# A nanobody on the strands and loops of a cupin

The covered surface is a patch of β-strands, bearing both charged and nonpolar side chains, bordered by a polar loop. It belongs to a cupin domain-containing protein from Paenibacillus, and the binder is a nanobody. All structures and effects on binding described here come from computer prediction rather than measurement.

Target sequence: MSNASLSNNIGIWELVEPGVRRKVFEPGRAMMMMEVHFEAGSQSSEHSLPYEQMSYCMKGRFEVVIGGQVHQLSAGKALVIPAGVPHSARALAPGILLDSFTPAR

Starting nanobody: DVQLQESGGGLVQAGGSLRLSCAASGSIFSTAIVGWWRQAPGKEREFVARISGSGSTRLADSVKGRFTISIDSAENTLALQMNRLKPEDTAVYYCFARDLGTYWGQGTQVTVSS

Computed backbone of the complex, before any changes:
């Protein structure tokens, strides 16, 4: 399938939601990582992935909903999201998350 | 590999309706965030609507109240019902699916005449 976007390109910024952009880094054999930039008030869609994820807040403040429970995440802190658990994030200020996943895909 | 195929585009007069469909290979629609973006000539791609596996929806302000997004996970199809169409809705509409990667269809043209 062809497409007209930069999606799936390593190292390329992709607009994934209004106010949310991501850049996917070169995946390793077992892990992958992406950097996600949020405008204030923007929100990622709730979804559930078959991967364990760690979200590290590089900048800003976030409300992260994990399995229906609200967690606060601020700069310098990290959260673990177990595989299969629905989650979403909302930026309370302009923010940056560094998301790591295992296994890679 | 995920393959997405749009259908249902065409020419319609303002005030009319169209229903876009997107078929997918595999079961991507049961696990991914899926939806539609559109691009008018000379403009940047614009978010239209998405639906998550939990059924949660989000629509762009410009289409709220006029467009409805739905998914039939058993048939692995995504639909966009577009009502009260305006000339401003003229664009190529792209189906997308997103998990850790992003997959796009080839697009279907929607043209709304005044």
């Amino acid at each position: 399938m062809s497409n007209a976007s930069l999606s799936n390109n390593i190292g390329i910024w992709e607009l994934v939601e209004p106010g949310v952009r991501r850049k996917v880094f070169e995946p390793g054999r077992a892990m992958m990582m992406m950097e996600v930039h949020f405008e204030a008030g923007s929100q990622s869609s709730e979804h559930s992935l078959p991967y364990e994820q760690m979200s590290y807040c590089m900048k800003g403040r976030f409300e992260v909903v994990i399995g229906g429970q609200v967690h606060q995440l601020s700069a310098g802190k990290a959260l673990v999201i177990p595989a299969g658990v629905p989650h979403s994030a909302r930026a309370l200020a302009p923010g940056i998350l560094l998301d790591s996943f295992t296994p890679a895909r | 590999d995920v393959q997405l195929q749009e259908s249902g585009g065409g020419l319609v007069q303002a005030g009319g309706s169209l229903r876009l469909s997107c078929a997918a290979s595999g079961s991507i629609f049961s696990t991914a965030i899926v939806g539609w973006w559109r691009q008018a000539p000379g403009k940047e791609r614009e978010f239209v609507a998405r639906i998550s596996g939990s059924g949660s929806t989000r629509l762009a302000d410009s289409v709220k109240g006029r467009f409805t997004i739905s998914i039939d996970s058993a048939e692995n199809t995504l639909a966009l019902q577009m009502n009260r169409l305006k000339p401003e809705d003229t664009a190529v509409y792209y189906c997308f699916a997103r998990d850790l990667g992003t997959y796009w269809g080839q697009g279907t043209q929607v043209t709304v005449s005044s």

Residues are numbered sequentially along each chain, without an antibody numbering scheme. Each step is compared with the reference, the best design up to that point.

## CDR3 and the charged strands

Step 1. With R to Q at position 98 and T to H at position 102, both in CDR3, the binder is expected to bind less tightly. In the reference, binder R98 forms a salt bridge with target E17 and a hydrogen bond to the backbone of V16, while binder T102 hydrogen-bonds to target E14 and R22. The variant cannot be placed reliably on the target, so neither replacement can be singled out. The starting design remains the reference.

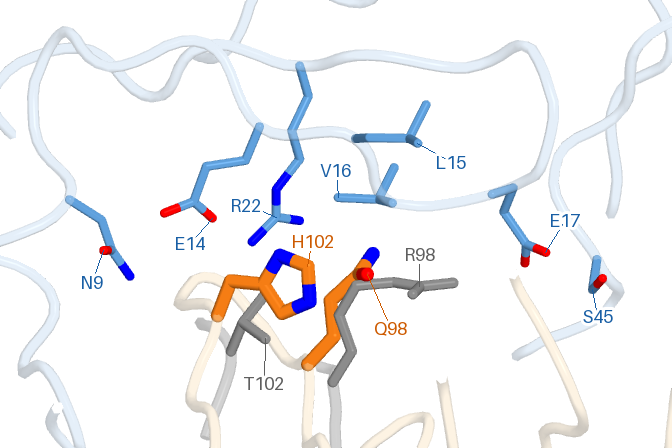
Binder R to Q at position 98 and T to H at position 102 are shown with target E14, V16, E17 and R22, with old side chains gray, new ones orange and target residues blue. The close-ups each come from a single predicted structure, whose polar contacts are dashed; only those that persist from model to model count as bonds in the text.

## CDR2 and the polar loop

Step 2. The binder is changed by S to N at position 52, in CDR2, with no net effect predicted for binding. The serine only grazes target E46, whereas asparagine hydrogen-bonds to its backbone. Binder S54 meanwhile loses its hydrogen bond to E46, so gain and loss may cancel. The serine stays.

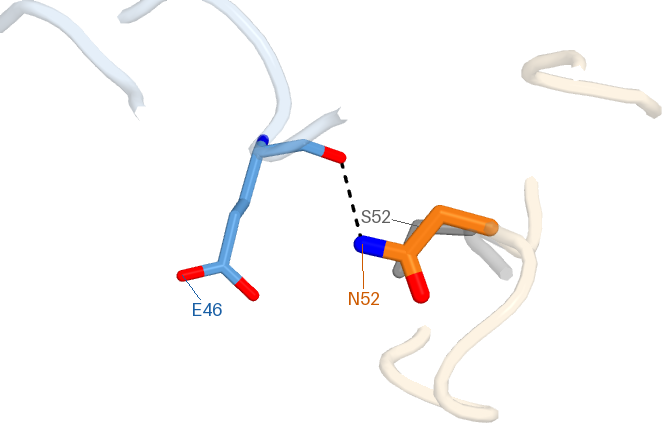
Binder S to N at position 52 is shown beside target E46.

Step 3. If G to N at position 53 is made, the binder is predicted to bind the target better. Glycine makes no lasting contact, but the asparagine hydrogen-bonds to the backbone of target S48, and binder S52 settles against target H47. A modest polar side chain seems well suited to the exposed backbone of this loop. The variant becomes the reference.

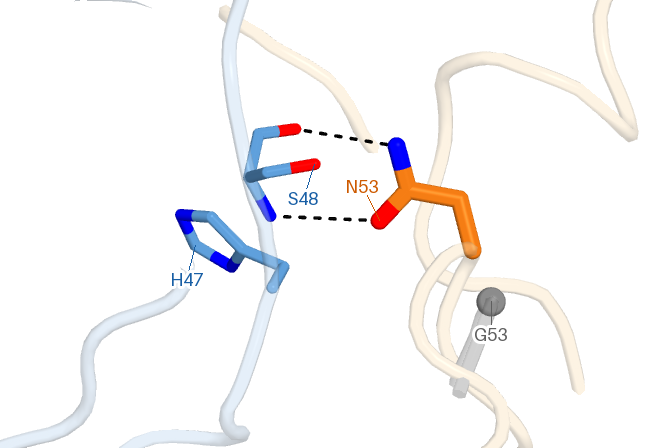
Binder G to N at position 53 is shown with target H47 and S48.

Step 4. The effect of S to Q at position 52 and R to W at position 58, both in CDR2, is that predicted binding gets much weaker. In the reference, binder S52 hydrogen-bonds to the backbone of target E46, and binder R58 pairs with target E17 and lies against P18. No dependable arrangement emerges for the variant. Crowding at the loop and loss of the charge pair are both plausible causes, and neither replacement is kept.

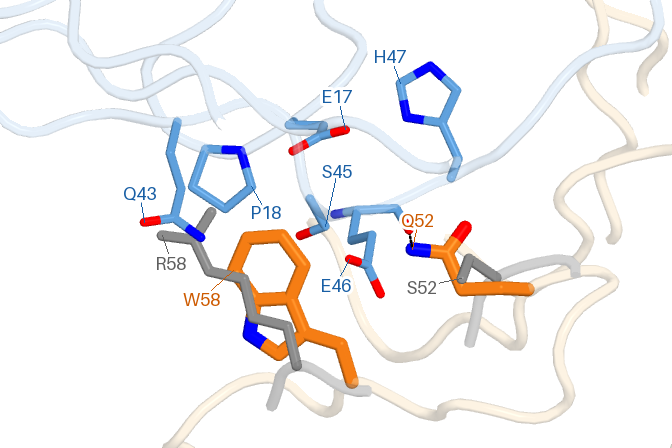
Binder S to Q at position 52 and R to W at position 58 are shown with target E17, P18, E46 and H47.

## Around target V16 and E17

Step 5. Under S to T at position 54, in CDR2, and R to M at position 98, predicted binding is better. Threonine preserves the serine's hydrogen bonds to target E46 and, with its extra methyl group, also touches H47 and P86. Methionine still rests against target V16 and R22. It gives up the arginine's polar bonds but removes a positive charge from beside R22. Either replacement could account for the gain, and both enter the reference.

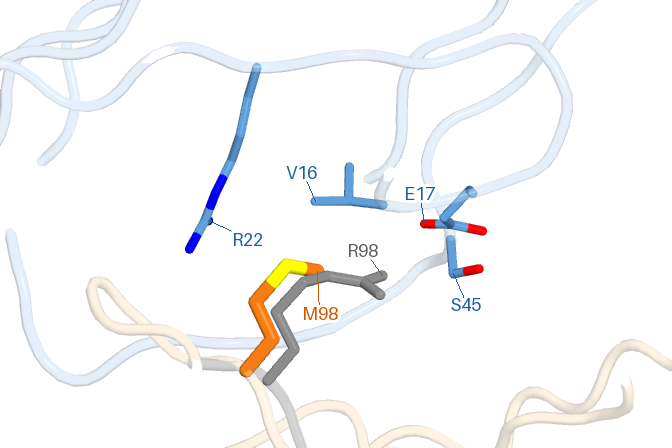
Binder R to M at position 98 is shown with target V16, E17 and R22.

Step 6. I to T at position 33, in CDR1, with M to R at position 98: a much better binder, by prediction. The isoleucine leans on target H47, while the smaller threonine only brushes S45 and H47. Arginine regains its hydrogen bond to the backbone of target V16, despite the nearby charge of R22. Binder F47 and R58 also close in on target E17, which suggests a better overall seating, though the credit cannot be divided. Both replacements are carried forward.

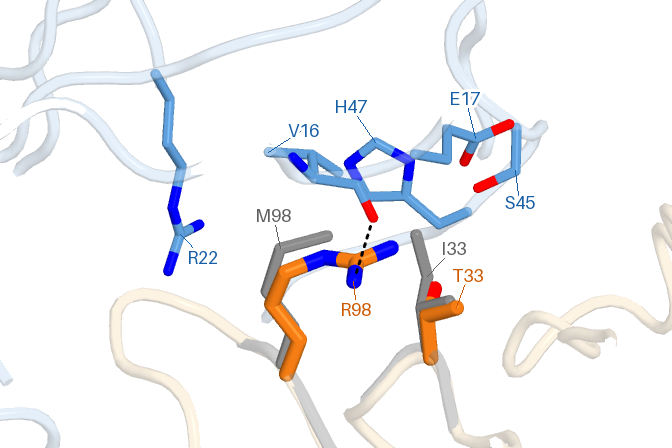
Binder I to T at position 33 and M to R at position 98 are shown with target V16, R22, S45 and H47.

Step 7. With R to I at position 58 and R to M at position 98, the binder is expected to bind far less tightly. Isoleucine still touches target P18 but can make neither the salt bridge to E17 nor the hydrogen bond to the P18 backbone. Methionine again lacks the bond to target V16. Since M98 was part of an improvement in step 5, position 58 is the likelier cause, though it is not isolated. The reference stands.

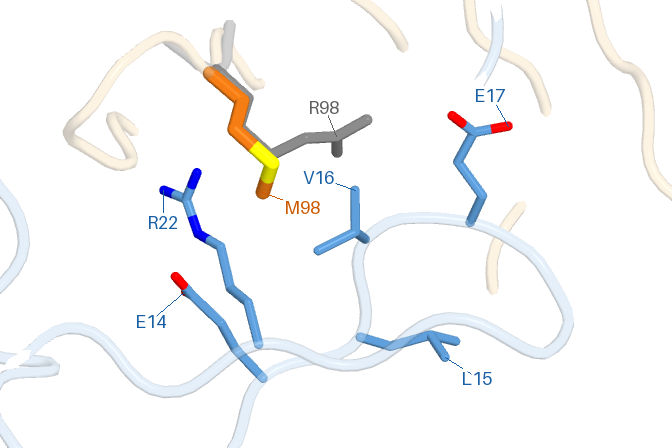
Binder R to M at position 98 is shown with target E14, L15, V16, E17 and R22.

Step 8. The binder is changed by N to G at position 53 and R to L at position 58. What follows for predicted binding is severe impairment. Glycine forfeits the hydrogen bonds to target S48, undoing step 3. Leucine retains contact with target P18 but none with E17. CDR2 thus loses polar attachments to separate parts of the target, and both losses probably matter. Neither replacement is kept.

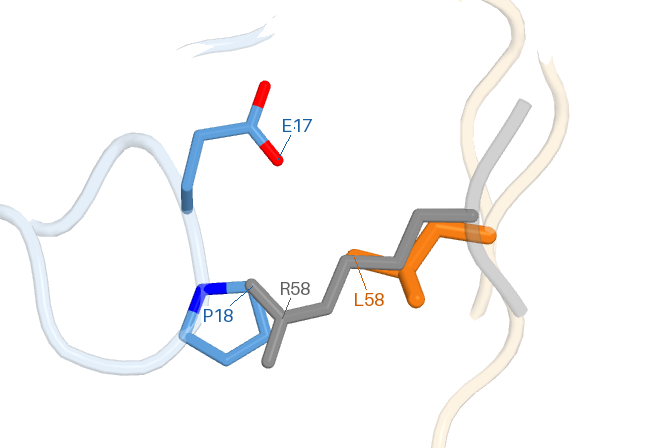
Binder R to L at position 58 is shown with target E17 and P18.

## The neighborhood of target R22

Step 9. If G to S at position 101, in CDR3, is made, the binder is predicted to bind worse. Both residues only skim target L6 and R22. Binder F47 loses contact with target E17, but the local contacts offer no clear explanation. The reference keeps its glycine.

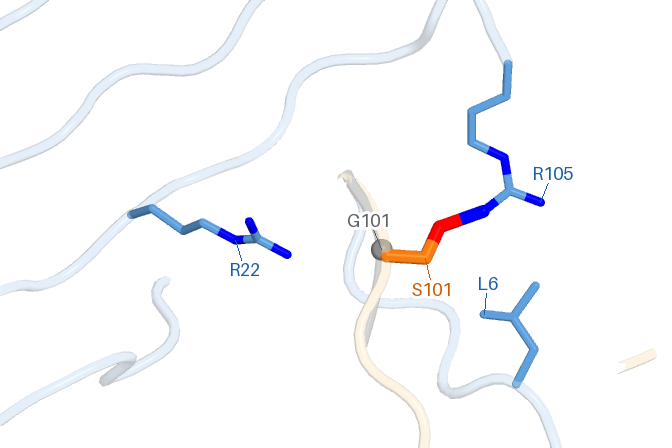
Binder G to S at position 101 is shown with target L6, R22 and R105.

Step 10. The expected effect of R to Y at position 98 is that binding gets neither stronger nor weaker. Tyrosine covers target V16 and R22 as arginine does, and trades the hydrogen bond to the V16 backbone for one to E17. Elsewhere, binder T33 gains a hydrogen bond to target S45 and binder N53 loses one to S48. A positive charge appears dispensable at position 98, but the reference retains arginine.

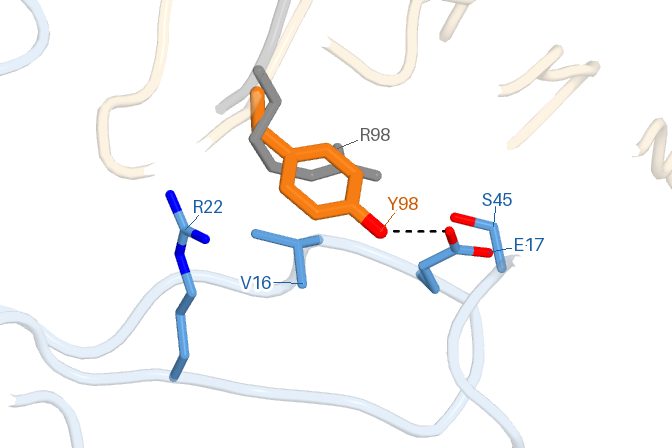
Binder R to Y at position 98 is shown with target V16, E17, R22 and S45.

## CDR2 between target E17 and E46

Step 11. Under S to N at position 52, predicted binding is much worse. Asparagine keeps the hydrogen bond to the backbone of target E46 but lies against E46 instead of H47. Binder S56 loses contact with target E46, and binder F47 and R58 fit less closely against E17. This replacement was neutral in step 2, so the intervening changes may have left less room for a larger side chain. The serine stays.

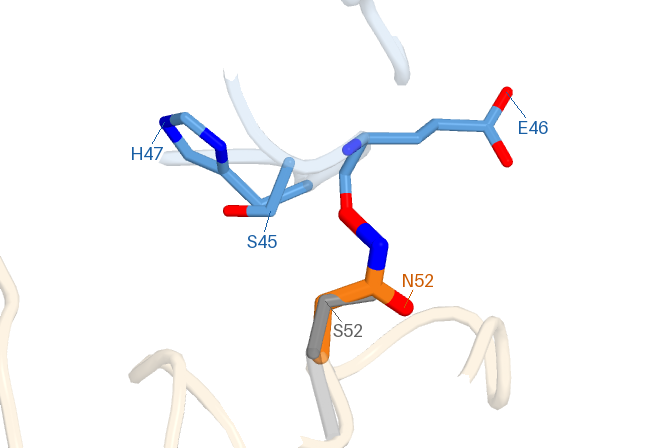
Binder S to N at position 52 is shown with target S45, E46 and H47.

Step 12. R to S at position 50, in CDR2: no appreciable change in predicted binding. The arginine forms a salt bridge with target E17 and touches S45, whereas serine makes no persistent contact. Binder R58 keeps its own salt bridge to E17, which may be why the loss is tolerated. The reference is unchanged.

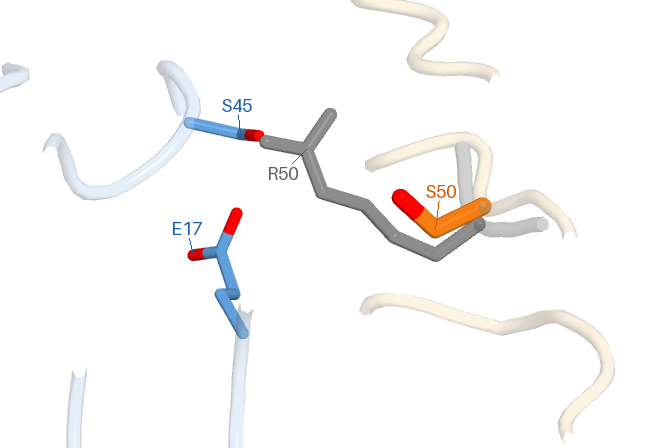
Binder R to S at position 50 is shown with target E17 and S45.

## The nonpolar patch and its flanks

Step 13. With L to F at position 100 and G to S at position 101, the binder is expected to bind more tightly. The leucine lies against target M32, Y51, F101 and R105. Phenylalanine leaves R105 but reaches M34, and its backbone hydrogen-bonds to N9 as well as R22. Binder S101 makes only glancing contact, while binder framework residues V2 and Q3 gain contacts with the target's N-terminus. Serine alone was unfavorable in step 9, so the gain probably comes from the ring filling this methionine-rich, aromatic patch. Both replacements enter the reference.

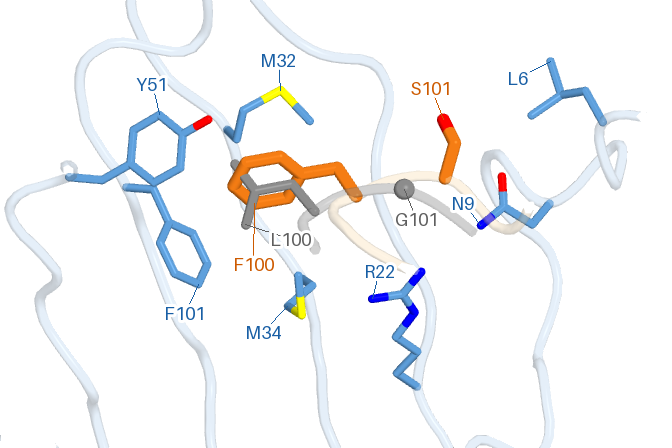
Binder L to F at position 100 and G to S at position 101 are shown with target N9, R22, M32, M34, Y51 and F101.

Step 14. The binder is changed by R to L at position 58 and R to F at position 98, and the predicted result is impaired binding. Leucine again touches only target P18. Phenylalanine lies across target V16, E17 and R22 without hydrogen bonding, and some contacts with the target's N-terminus disappear. Because a ring was tolerated at position 98 in step 10, the lost salt bridge from position 58 is the likelier cause. Both arginines stay.

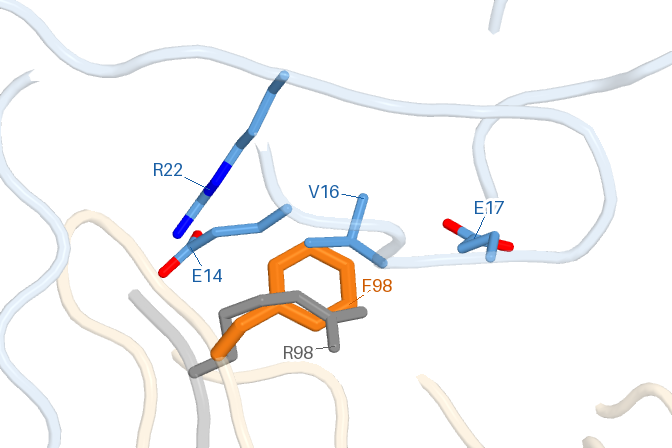
Binder R to F at position 98 is shown with target E14, V16, E17 and R22.

## The polar loop and the target's N-terminus

Step 15. If N to Y at position 53 and Y to V at position 103, in CDR3, are made, the binder is predicted to bind far worse. The new tyrosine keeps the hydrogen bond to the backbone of target S48 and adds further contact with that residue. Valine still touches target L6, as the old tyrosine does. These contacts do not explain the drop, although binder V2 and Q3 do lose bonds to the target's N-terminus. The reference stands.

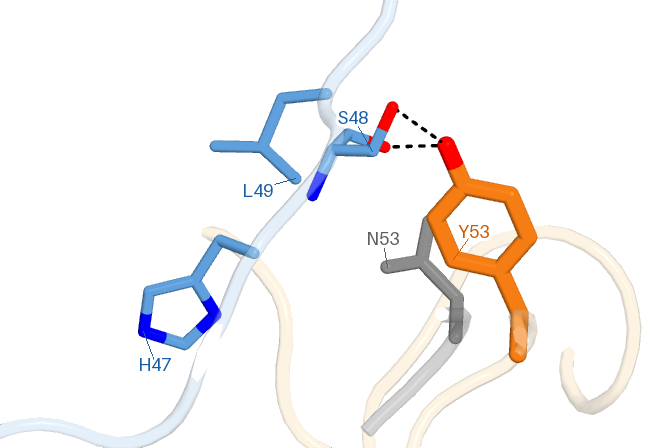
Binder N to Y at position 53 is shown with target H47, S48 and L49.

Step 16. The predicted effect of S to N at position 52 is that binding gets much weaker. Asparagine adds hydrogen bonds to target S45 while keeping the one to the E46 backbone. However, binder S56 loses contact with target E46, as in step 11, and binder W104 loses its hydrogen bond to target S7. The larger side chain may gain its bonds at the cost of shifting its neighbors. The serine stays.

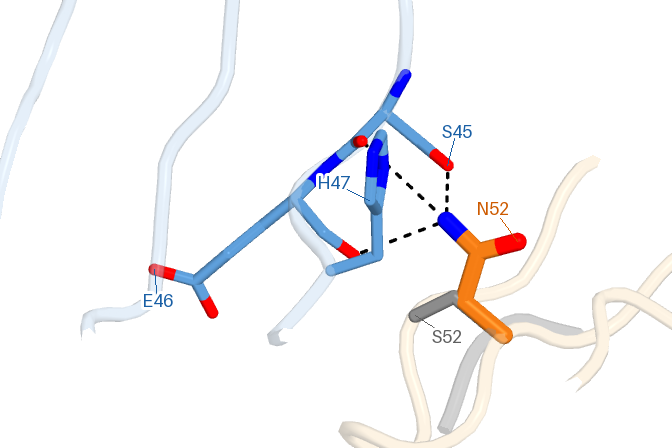
Binder S to N at position 52 is shown with target S45, E46 and H47.

## The whole interface

The best design is that of step 13, which carries T33, N53, T54, F100 and S101. It is predicted to bind far better than the start, with a confidently modelled interface.

Final nanobody: DVQLQESGGGLVQAGGSLRLSCAASGSIFSTATVGWWRQAPGKEREFVARISNTGSTRLADSVKGRFTISIDSAENTLALQMNRLKPEDTAVYYCFARDFSTYWGQGTQVTVSS

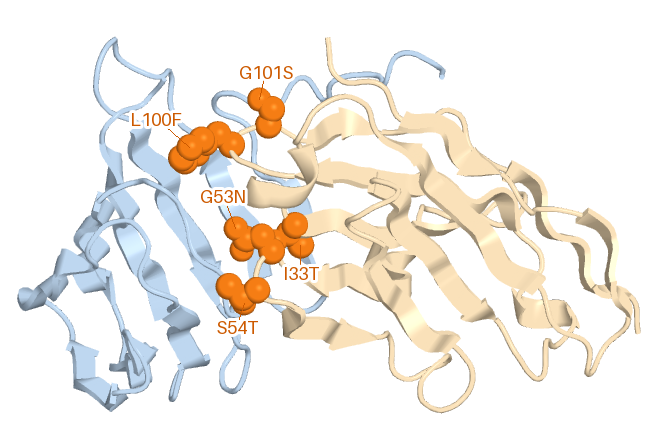
The final complex is shown with the target pale blue, the binder pale orange and the side chains that differ from the start as orange spheres.

Against target E17 and P18, the predictions favor arginine at binder position 58, which supplies both charge pairing and a backbone hydrogen bond. Every variant with a nonpolar residue there fares worse, although each also carries another replacement. Binder R50 is more dispensable. Position 98 suits a long or large side chain across target V16 and R22, with arginine and tyrosine performing alike.

Along the target loop from S45 to S48, the predictions favor compact polar residues: S52, N53 and T54 on the binder, with T33 nearby, though the threonines are never tested alone. Enlarging position 52 is best avoided once its neighbors are in place, even when it adds hydrogen bonds.

At the patch formed by target M32, M34, Y51 and F101, they favor a large nonpolar side chain at binder position 100, with phenylalanine the apparent preference. Serine at binder position 101 is supported only alongside that phenylalanine.